# Substitutions in a minibinder against a LacI-type repressor

The target was a LacI-type transcription repressor from Mycoplasmatota.

Target sequence: MKTISYKDISKMAQVSISTVSRYYNNGYVSKKTKERIDKVVKQFEYYPNHGARLIRGRDNSIFVIIPEWPQNSVKDICNGIIQAAKIHKRKVNITYSEKGVKEYIETVRFVLSWRPNSIVLFLPEINEELIEFIKTIEDTSIVIFGYDVDDLCWVKIDETHAFYLLTHKFYNSVIDNQKMVFVNDPKLNKSTSDDRIAGFKHACNELKIQYEIVDLNSRDKVAINNFNKHTRKNNISNIVCSTHELFIALSVLGDKSLRLTDIGYQSIYDHMNSYRSKIFIDYTNIGIEIENILWVHNINKTPTSKLIKPSIIQK

Starting binder sequence: DEIIMFDDLDEDQKVALLDALLDNDDDNNGDLVLEFDEDDDDDDYYLRFSYDGITALVPIERD

In silico complex, binder last:
């Protein structure tokens, strides 16, 4: 068991050793100063191993900050980070934030108080205040997932290229002049939705095929029923799904004549004969790439980034 | 459990299946279980989804 010293508290709370002595010996300490010392002492008493590492300087930890309850894709990315971190003998801490930029910034500030070696940021949205705050952080290696931000490390899936290639491969498998319908899930953040739609439109324009874009929430059974009526009335069969959930929803509730695309990782649905073309995203490998970028940045301090280009599975 | 082919599910049963599938991250809402079920007389393979006292069988391709 490690005992925290007055010198350790002095360093962590940024007060003089004599101030720490007064704190313990009923001397005068301002309210602000007492609160700083209280915070440090409580961290050590509650998390003694973390307190010891904070006192001795920056540890080998990675913090992952997630703004919402994680989707399966985020869990798979985290598994990849953990897998790669084992090679470098690093511990991974997963921290959830409330939705909202202010709450996210407060969560980042809390994580920074632990003086982590590295932070992985899943942003709640692209926001100037948030980006400016992130750029003020020093002495910690940071990687952003999902957004290309100048002068920072980032990893992003090339959504536009993925849907461009998917649409071409899908067209080659159906080989007709029928209208293609892109179903967009309004639950997607706007940046991802816009990029996916742009890739689809680009491919349709090159192929000179008519298309339609329809918003469809995978959890809205009334909307799905209305979409089924729309497809039957208009003889629509070629559907590009913007999300895995839409693929599932239309596979279960859609007209049997529909030809669907999928997007995602390995799943039990790969054994079903229900998609024609699929964007395959190796989320575990993305996590490995994220950890490697952090590891290299700790050594050379030069920001690097990676644009992930998913592959297409054709059935 | 009542065993039903996917194509024989009624509309309410399909909606319940969709709810189970979409609420499933790694921990199912209901007992959503992936199993292969093989007929002894031919080489048919099935995915097995158990939910709400129903087991839905979805045929899969044999390779």
């Amino acid at each position: 068991m490690k005992t925290i010293s007055y010198k350790d508290i002095s360093k962590m709370a940024q007060v003089s050793i004599s101030t720490v002595s007064r704190y313990y010996n009923n001397g005068y300490v301002s309210k602000k100063t007492k609160e700083r010392i209280d915070k440090v002492v409580k961290q050590f008493e509650y998390y003694p191993n973390h307190g010891a590492r904070l006192i001795r300087g920056r540890d080998n930890s990675i913090f992952v900050i997630i703004p919402e309850w994680p989707q399966n894709s985020v869990k798979d990315i985290c598994n990849g980070i953990i897998q790669a971190a084992k090679i470098h003998k690093r511990k991974v801490n997963i921290t959830y934030s409330e939705k909202g930029v202010k709450e996210y910034i407060e969560t980042v500030r809390f994580v920074l108080s632990w003086r982590p070696n590295s932070i992985v940021l899943f942003l709640p949205e692209i926001n100037e205040e948030l980006i400016e705050f992130i750029k003020t952080i020093e002495d910690t290696s940071i990687v952003i997932f999902g957004y290309d931000v100048d002068d920072l490390c980032w990893v992003k899936i090339d959504e536009t290229h993925a849907f461009y290639l998917l649409t071409h491969k899908f067209y080659n498998s159906v080989i007709d002049n029928q209208k293609m319908v892109f179903v967009n899930d309004p639950k997607l953040n706007k940046s991802t939705s816009d990029d996916r739609i742009a890739g689809f439109k680009h491919a349709c324009n090159e192929l000179k095929i008519q298309y339609e874009i329809v918003d469809l929430n995978s959890r809205d059974k009334v909307a799905i029923n209305n979409f089924n009526k729309h497809t039957r009335k208009n003889n629509i069969s070629n559907i590009v799904c913007s999300t895995h959930e839409l693929f599932i929803a239309l596979s279960v509730l859609g007209d049997k004549s529909l030809r669907l695309t999928d997007i995602g990782y390995q799943s039990i649905y790969d054994h079903m004969n229900s998609y024609r073309s699929k964007i395959f995203i190796d989320y575990t490998n993305i996590g490995i790439e994220i950890e490697n970028i952090l590891w290299v940045h700790n050594i050379n301090k030069t920001p690097t980034s990676k644009l992930i280009k998913p592959s297409i599975i054709q059935k | 459990d009542e065993i039903i082919m996917f194509d024989d599910l009624d509309e309410d049963q399909k909606v319940a299946l969709l709810d189970a599938l979409l609420d499933n991250d790694d921990d199912n809402n209901g007992d959503l279980v992936l199993e292969f079920d093989e007929d002894d007389d031919d080489d048919d393979y099935y995915l097995r989804f158990s939910y709400d006292g129903i087991t839905a069988l979805v045929p899969i391709e044999r390779d």

All structures and binding effects described here were computed, not measured.

Step 1. Changing the binder's phenylalanine 6 to lysine gave a poorer predicted binder. From its loop, Phe6 had rested against target Val252, whereas lysine only grazed Ser251 and Val252. Binder Asp7 also lost its salt bridge to target Lys256. A flexible, charged side chain was probably a poor cover for the nonpolar valine. The starting design remained the baseline.

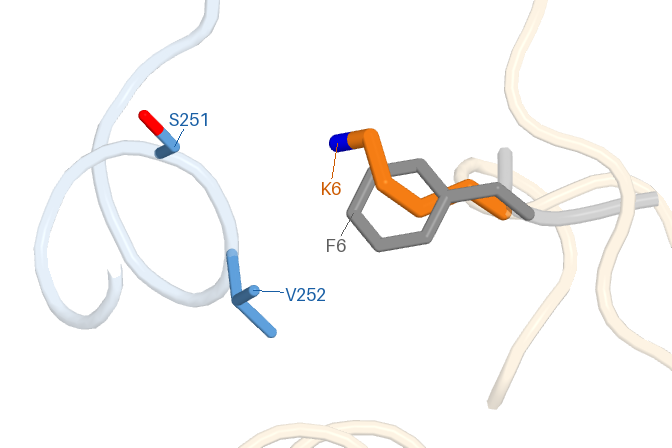
Phenylalanine 6 to lysine beside target Ser251 and Val252, with the old side chain gray, the new one orange and target residues blue. Each close-up shows one of several predicted models, with close polar atoms joined by dashes; the text goes by what most predictions agree on, which may be fewer bonds.

Step 2. With aspartate 25 to glutamate, in the binder's helix, predicted affinity rose. Aspartate had only brushed target Asn72, while glutamate lay against target Ile248. Its extra methylene plausibly supplied the reach, outweighing the loss of binder Leu22's contact with Ile248 and binder Asp23's salt bridge to target Arg219. This variant became the baseline.

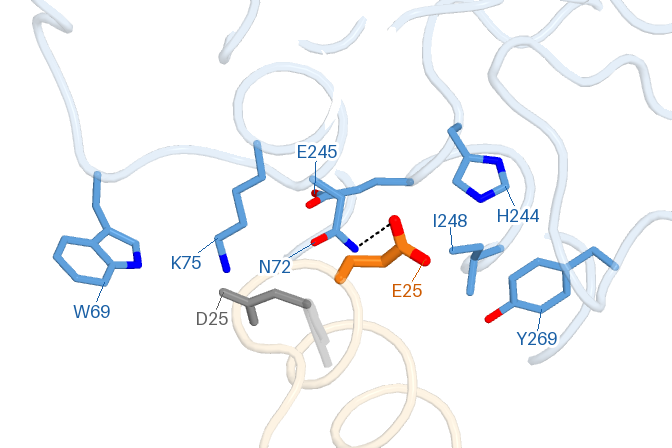
Aspartate 25 to glutamate, with target residues including Asn72, Glu245 and Ile248.

Step 3. Leucine 17 to glutamine, also in the helix, was predicted to weaken binding greatly. Leucine had made only light contact with target Val252, but glutamine had no lasting partner, and the binder shifted, parting its Leu18 from target Ile248 and its Val58 from target Met272. So light a contact hardly explained the size of the loss; leucine may also have helped seat the helix within the binder. The baseline was kept.

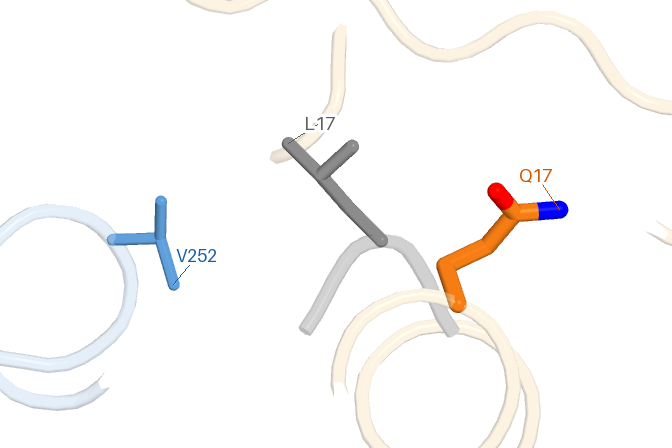
Leucine 17 to glutamine beside target Val252.

Step 4. Phenylalanine 6 to methionine, leucine 47 to glutamine and valine 58 to threonine together made predicted affinity fall sharply. In the baseline, Phe6 had met target Val252, Leu47 on the third strand had covered target Ile268 and Met272, and Val58 on the fourth had also touched Met272. The variant could not be placed reliably, so its contacts were unknown. Polar groups facing a hydrophobic patch were a likely cost, though no substitution was tested alone. None was kept.

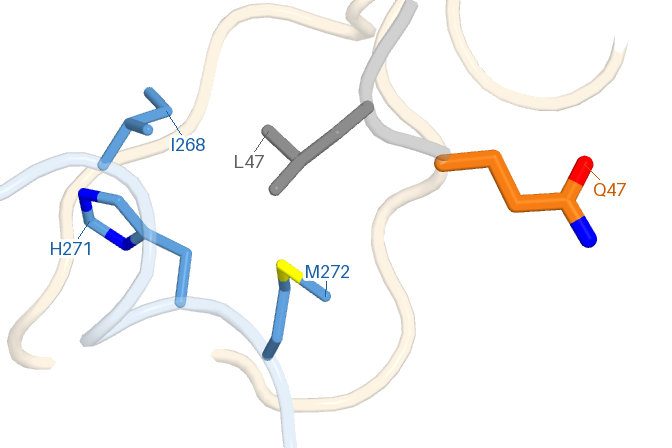
Leucine 47 to glutamine, overlaid on the earlier design's pose, with target Ile268, His271 and Met272.

Step 5. Predicted binding was greatly reduced by phenylalanine 6 to methionine, leucine 22 to aspartate and glutamate 61 to leucine. Previously, Phe6 had touched target Val252, helix residue Leu22 had lain against target Arg219 and Glu245, and loop residue Glu61 had skimmed target Asn273. No dependable bound arrangement emerged. Aspartate may have been repelled by Glu245 while offering less nonpolar surface, but the other substitutions could also have contributed. The baseline stood.

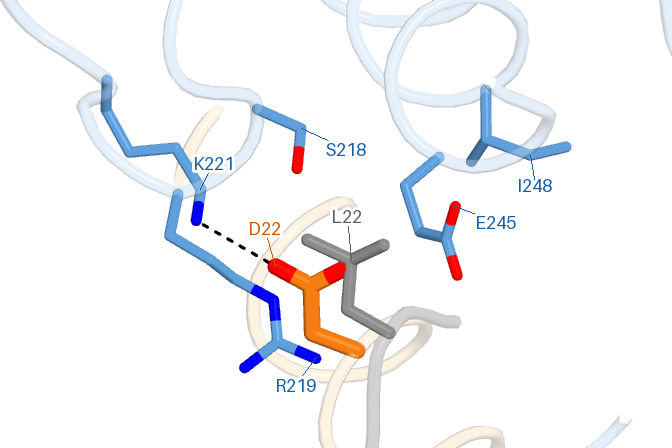
Leucine 22 to aspartate, with target residues including Arg219, Glu245 and Ile248.

Step 6. Valine 15 to glutamate, leucine 21 to isoleucine and aspartate 27 to glycine produced a better predicted binder. In the helix, Val15 had touched target Leu253; Glu15 instead lay along target Lys221 and hydrogen-bonded to Asn225, a reasonable setting for an acid. Ile21 kept leucine's contact with target Ile248 and added Tyr269. In the following loop, Gly27 gave up a faint contact with target Lys75. Elsewhere, binder Phe6 reached target Met272 and binder Phe49 reached Tyr269, while binder Leu18 and Leu47 lost some contact. The gain could not be assigned to one substitution, and all three entered the baseline.

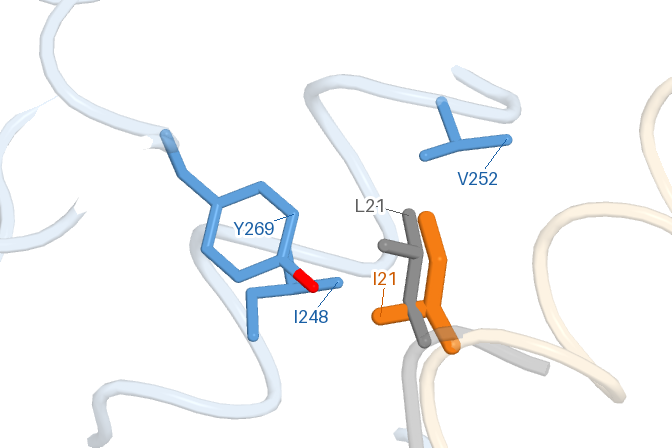
Leucine 21 to isoleucine, with target Ile248, Val252 and Tyr269.

Step 7. Leucine 18 to tryptophan left predicted binding essentially unchanged. This helix position had faced target Ile248, Ala249 and Leu253. Tryptophan retained these, extended to target Ser218, Lys221 and Glu245, and hydrogen-bonded to the Ser218 backbone. Binder Glu25, however, lost its contact with Ile248, which may have offset the additions. The site evidently had room for a large ring without rewarding it, and the baseline kept leucine.

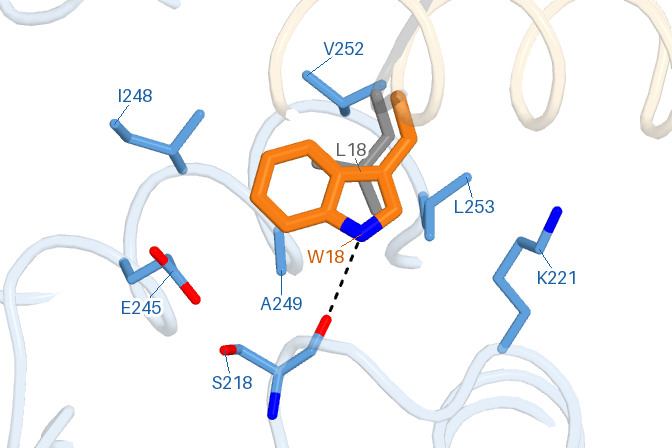
Leucine 18 to tryptophan, with target residues including Ser218, Ile248, Ala249 and Leu253.

Step 8. Predicted affinity was far lower after phenylalanine 6 to asparagine, leucine 18 to histidine and leucine 34 to aspartate. Each original residue had covered nonpolar target surface: Phe6 at Val252 and Met272, Leu18 at Ile248, Ala249 and Leu253, and Leu34, on the second strand, at Ile268. The variant's position on the target was too uncertain to interpret. Making all three polar probably removed too much hydrophobic contact at once, and the set was discarded.

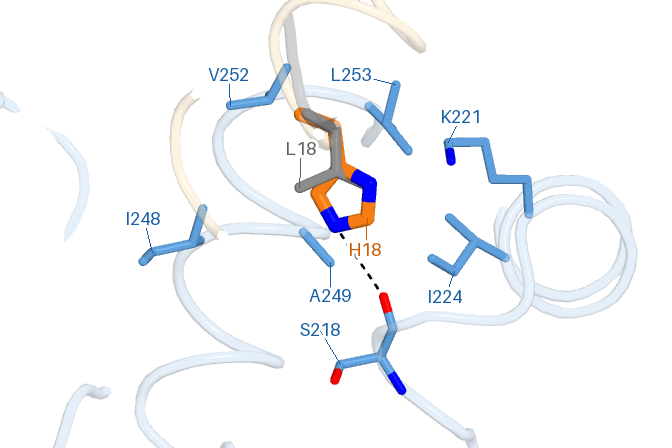
Leucine 18 to histidine, with target residues including Ile248, Ala249 and Leu253.

Step 9. Phenylalanine 6 to valine, leucine 17 to isoleucine and leucine 18 to proline made a much poorer predicted binder. The smaller Val6 lost target Met272 and scarcely reached Val252. Ile17 preserved the contact with Val252, and Pro18 still met leucine's target partners, along with Val252. Yet the binder moved, separating its Glu25 from target Ile248 and its Asp26 from target Arg219, which now paired with binder Asp19. Proline lacks the backbone hydrogen that a helix needs and may have distorted it, although its effect was not isolated. The baseline stayed as it was.

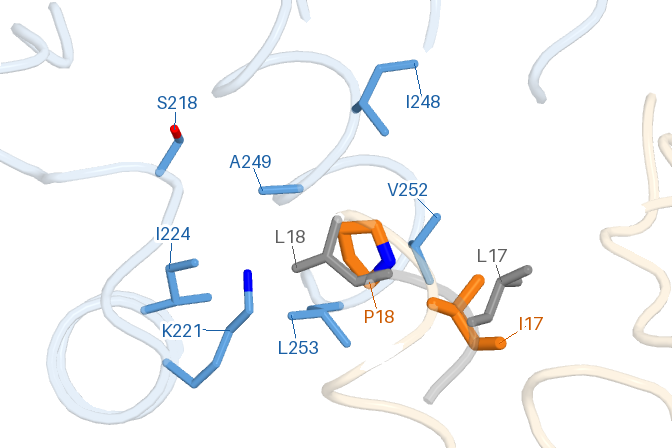
Leucine 18 to proline and leucine 17 to isoleucine, with target residues including Ile248, Val252 and Leu253.

Step 10. Leucine 34 to alanine, phenylalanine 36 to leucine and tyrosine 45 to aspartate were predicted to strengthen binding. On the second strand, Ala34 still touched target Ile268, and Leu36 settled against target His271, which phenylalanine had only grazed. Binder Leu47 also gained His271. Loop position 45 had no persistent target contact before or after. Smaller nonpolar side chains may have let the sheet fit more closely, but their separate effects were unknown. All three were carried into the new baseline.

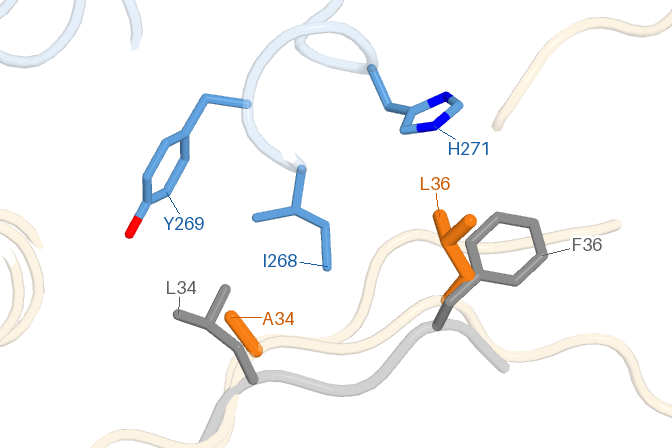
Leucine 34 to alanine and phenylalanine 36 to leucine, with target Ile268, Tyr269 and His271.

Step 11. After isoleucine 21 to tyrosine, leucine 36 to serine and proline 59 to lysine, predicted affinity fell steeply. Tyr21 retained target Ile248 and Tyr269 and added a hydrogen bond to His244, but Ser36 lost hold of target His271. On the fourth strand, Lys59 exchanged a marginal contact with target Asn273 for one with His271. Binder Glu11 and Glu15 lost their hydrogen bonds to target Asn225, and binder Glu25 left Ile248. These losses presumably outweighed the new bond, and the substitutions were dropped.

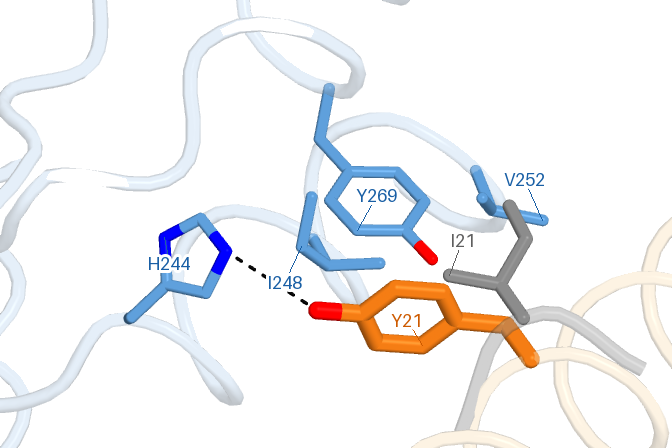
Isoleucine 21 to tyrosine, with target His244, Ile248, Val252 and Tyr269.

Step 12. Aspartate 19 to glycine reduced predicted binding. Aspartate had formed a salt bridge from the helix to target Lys221, whereas glycine merely brushed target Arg219. Binder Lys14 and Leu17 also withdrew from target Val252. New salt bridges, from binder Asp7 to target Lys256 and binder Asp23 to Arg219, did not compensate. Both the missing charge and glycine's tendency to loosen helices were plausible causes. Asp19 stayed in the baseline.

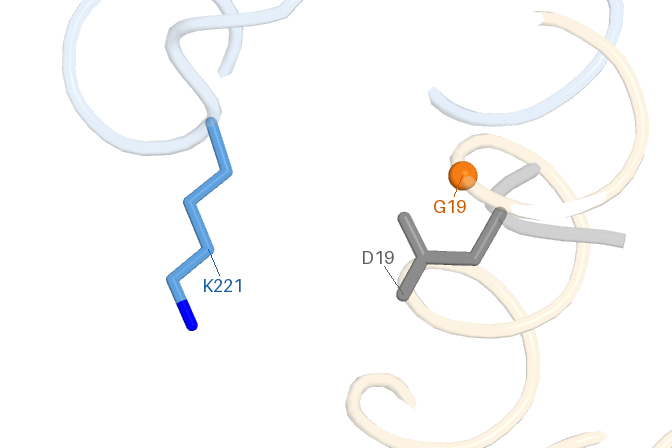
Aspartate 19 to glycine beside target Lys221.

Step 13. Leucine 22 to aspartate, aspartate 26 to glutamate and leucine 36 to threonine gave much lower predicted affinity. Leu22 had rested on target Arg219 and Glu245, helix residue Asp26 had formed a salt bridge with Arg219 close to the like-charged Glu245, and Leu36 had met target His271. The modelling found no trustworthy placement for the variant. As in step 5, an added acid near Glu245 was a suspect, but again it came with other substitutions. The baseline was retained.

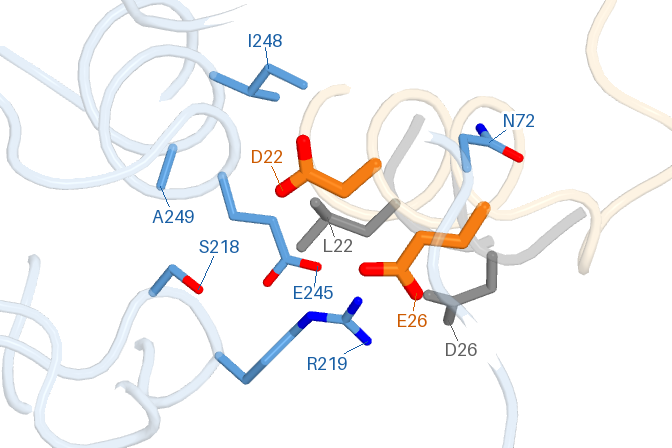
Leucine 22 to aspartate and aspartate 26 to glutamate, overlaid on the earlier design's pose, with target residues including Arg219 and Glu245.

Step 14. Lysine 14 to tyrosine, leucine 18 to glutamine and aspartate 26 to arginine, all in the helix, were predicted to weaken binding severely. The binder took up a different position. Residue 14 left target Val252 for Ser218, Arg219, Lys221 and Leu253, hydrogen-bonding to the Ser218 backbone. Gln18 abandoned leucine's hydrophobic site for target Ser218 and Arg219. Arg26 lost the salt bridge to Arg219 and lay along target Pro70 to Ser73. Losing a nonpolar anchor while reversing a charge probably drove the rearrangement, and none of the three was kept.

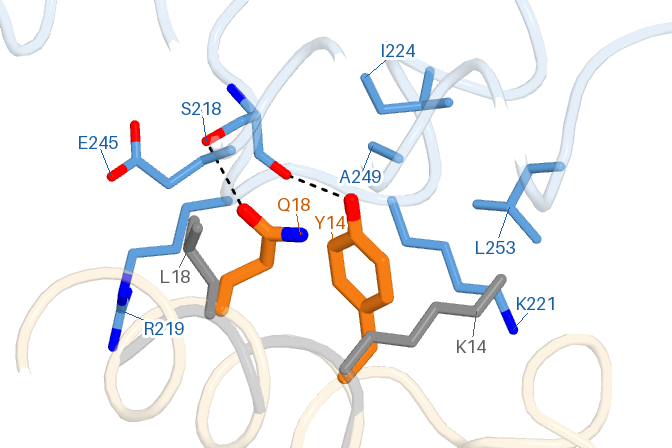
Leucine 18 to glutamine and lysine 14 to tyrosine, with the old binder overlaid on the new pose, near target residues including Ser218, Arg219 and Leu253.

The best design was the baseline from step 10, which combined the substitutions of steps 2, 6 and 10 and was a far better predicted binder than the start.

Final binder sequence: DEIIMFDDLDEDQKEALLDAILDNEDGNNGDLVAELDEDDDDDDDYLRFSYDGITALVPIERD

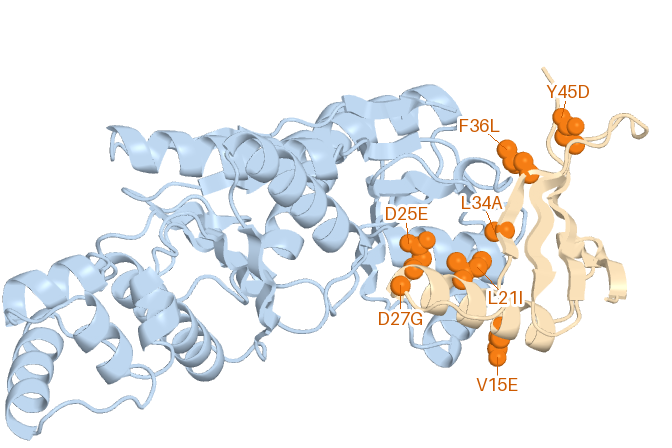
The final complex, with the target pale blue, the binder pale orange and side chains that differ from the start as orange spheres.

The predictions favored a hydrophobic center. Binder Phe6 and helix residues Leu17, Leu18 and Ile21 together covered target Ile248, Ala249, Val252 and Leu253, and position 18 tolerated tryptophan without benefit. Alongside, binder Ala34, Leu36, Leu47, Phe49 and Ile60 covered target Ile268, Tyr269, His271 and Met272, with smaller nonpolar residues at 34 and 36 favored as part of a combined change.

Around this center, the predictions favored acids in particular places: binder Glu15 and Asp19 at target Lys221, Glu11 and Glu15 at target Asn225, Asp26 at target Arg219, and a glutamate at 25 long enough to reach target Ile248. Single substitutions argued against lysine at binder position 6, glutamine at 17 and glycine at 19. Combined substitutions argued, less specifically, against proline in the helix, aspartate at 22 beside target Glu245, arginine at 26, and polar replacements at 18, 34, 36, 47 and 58.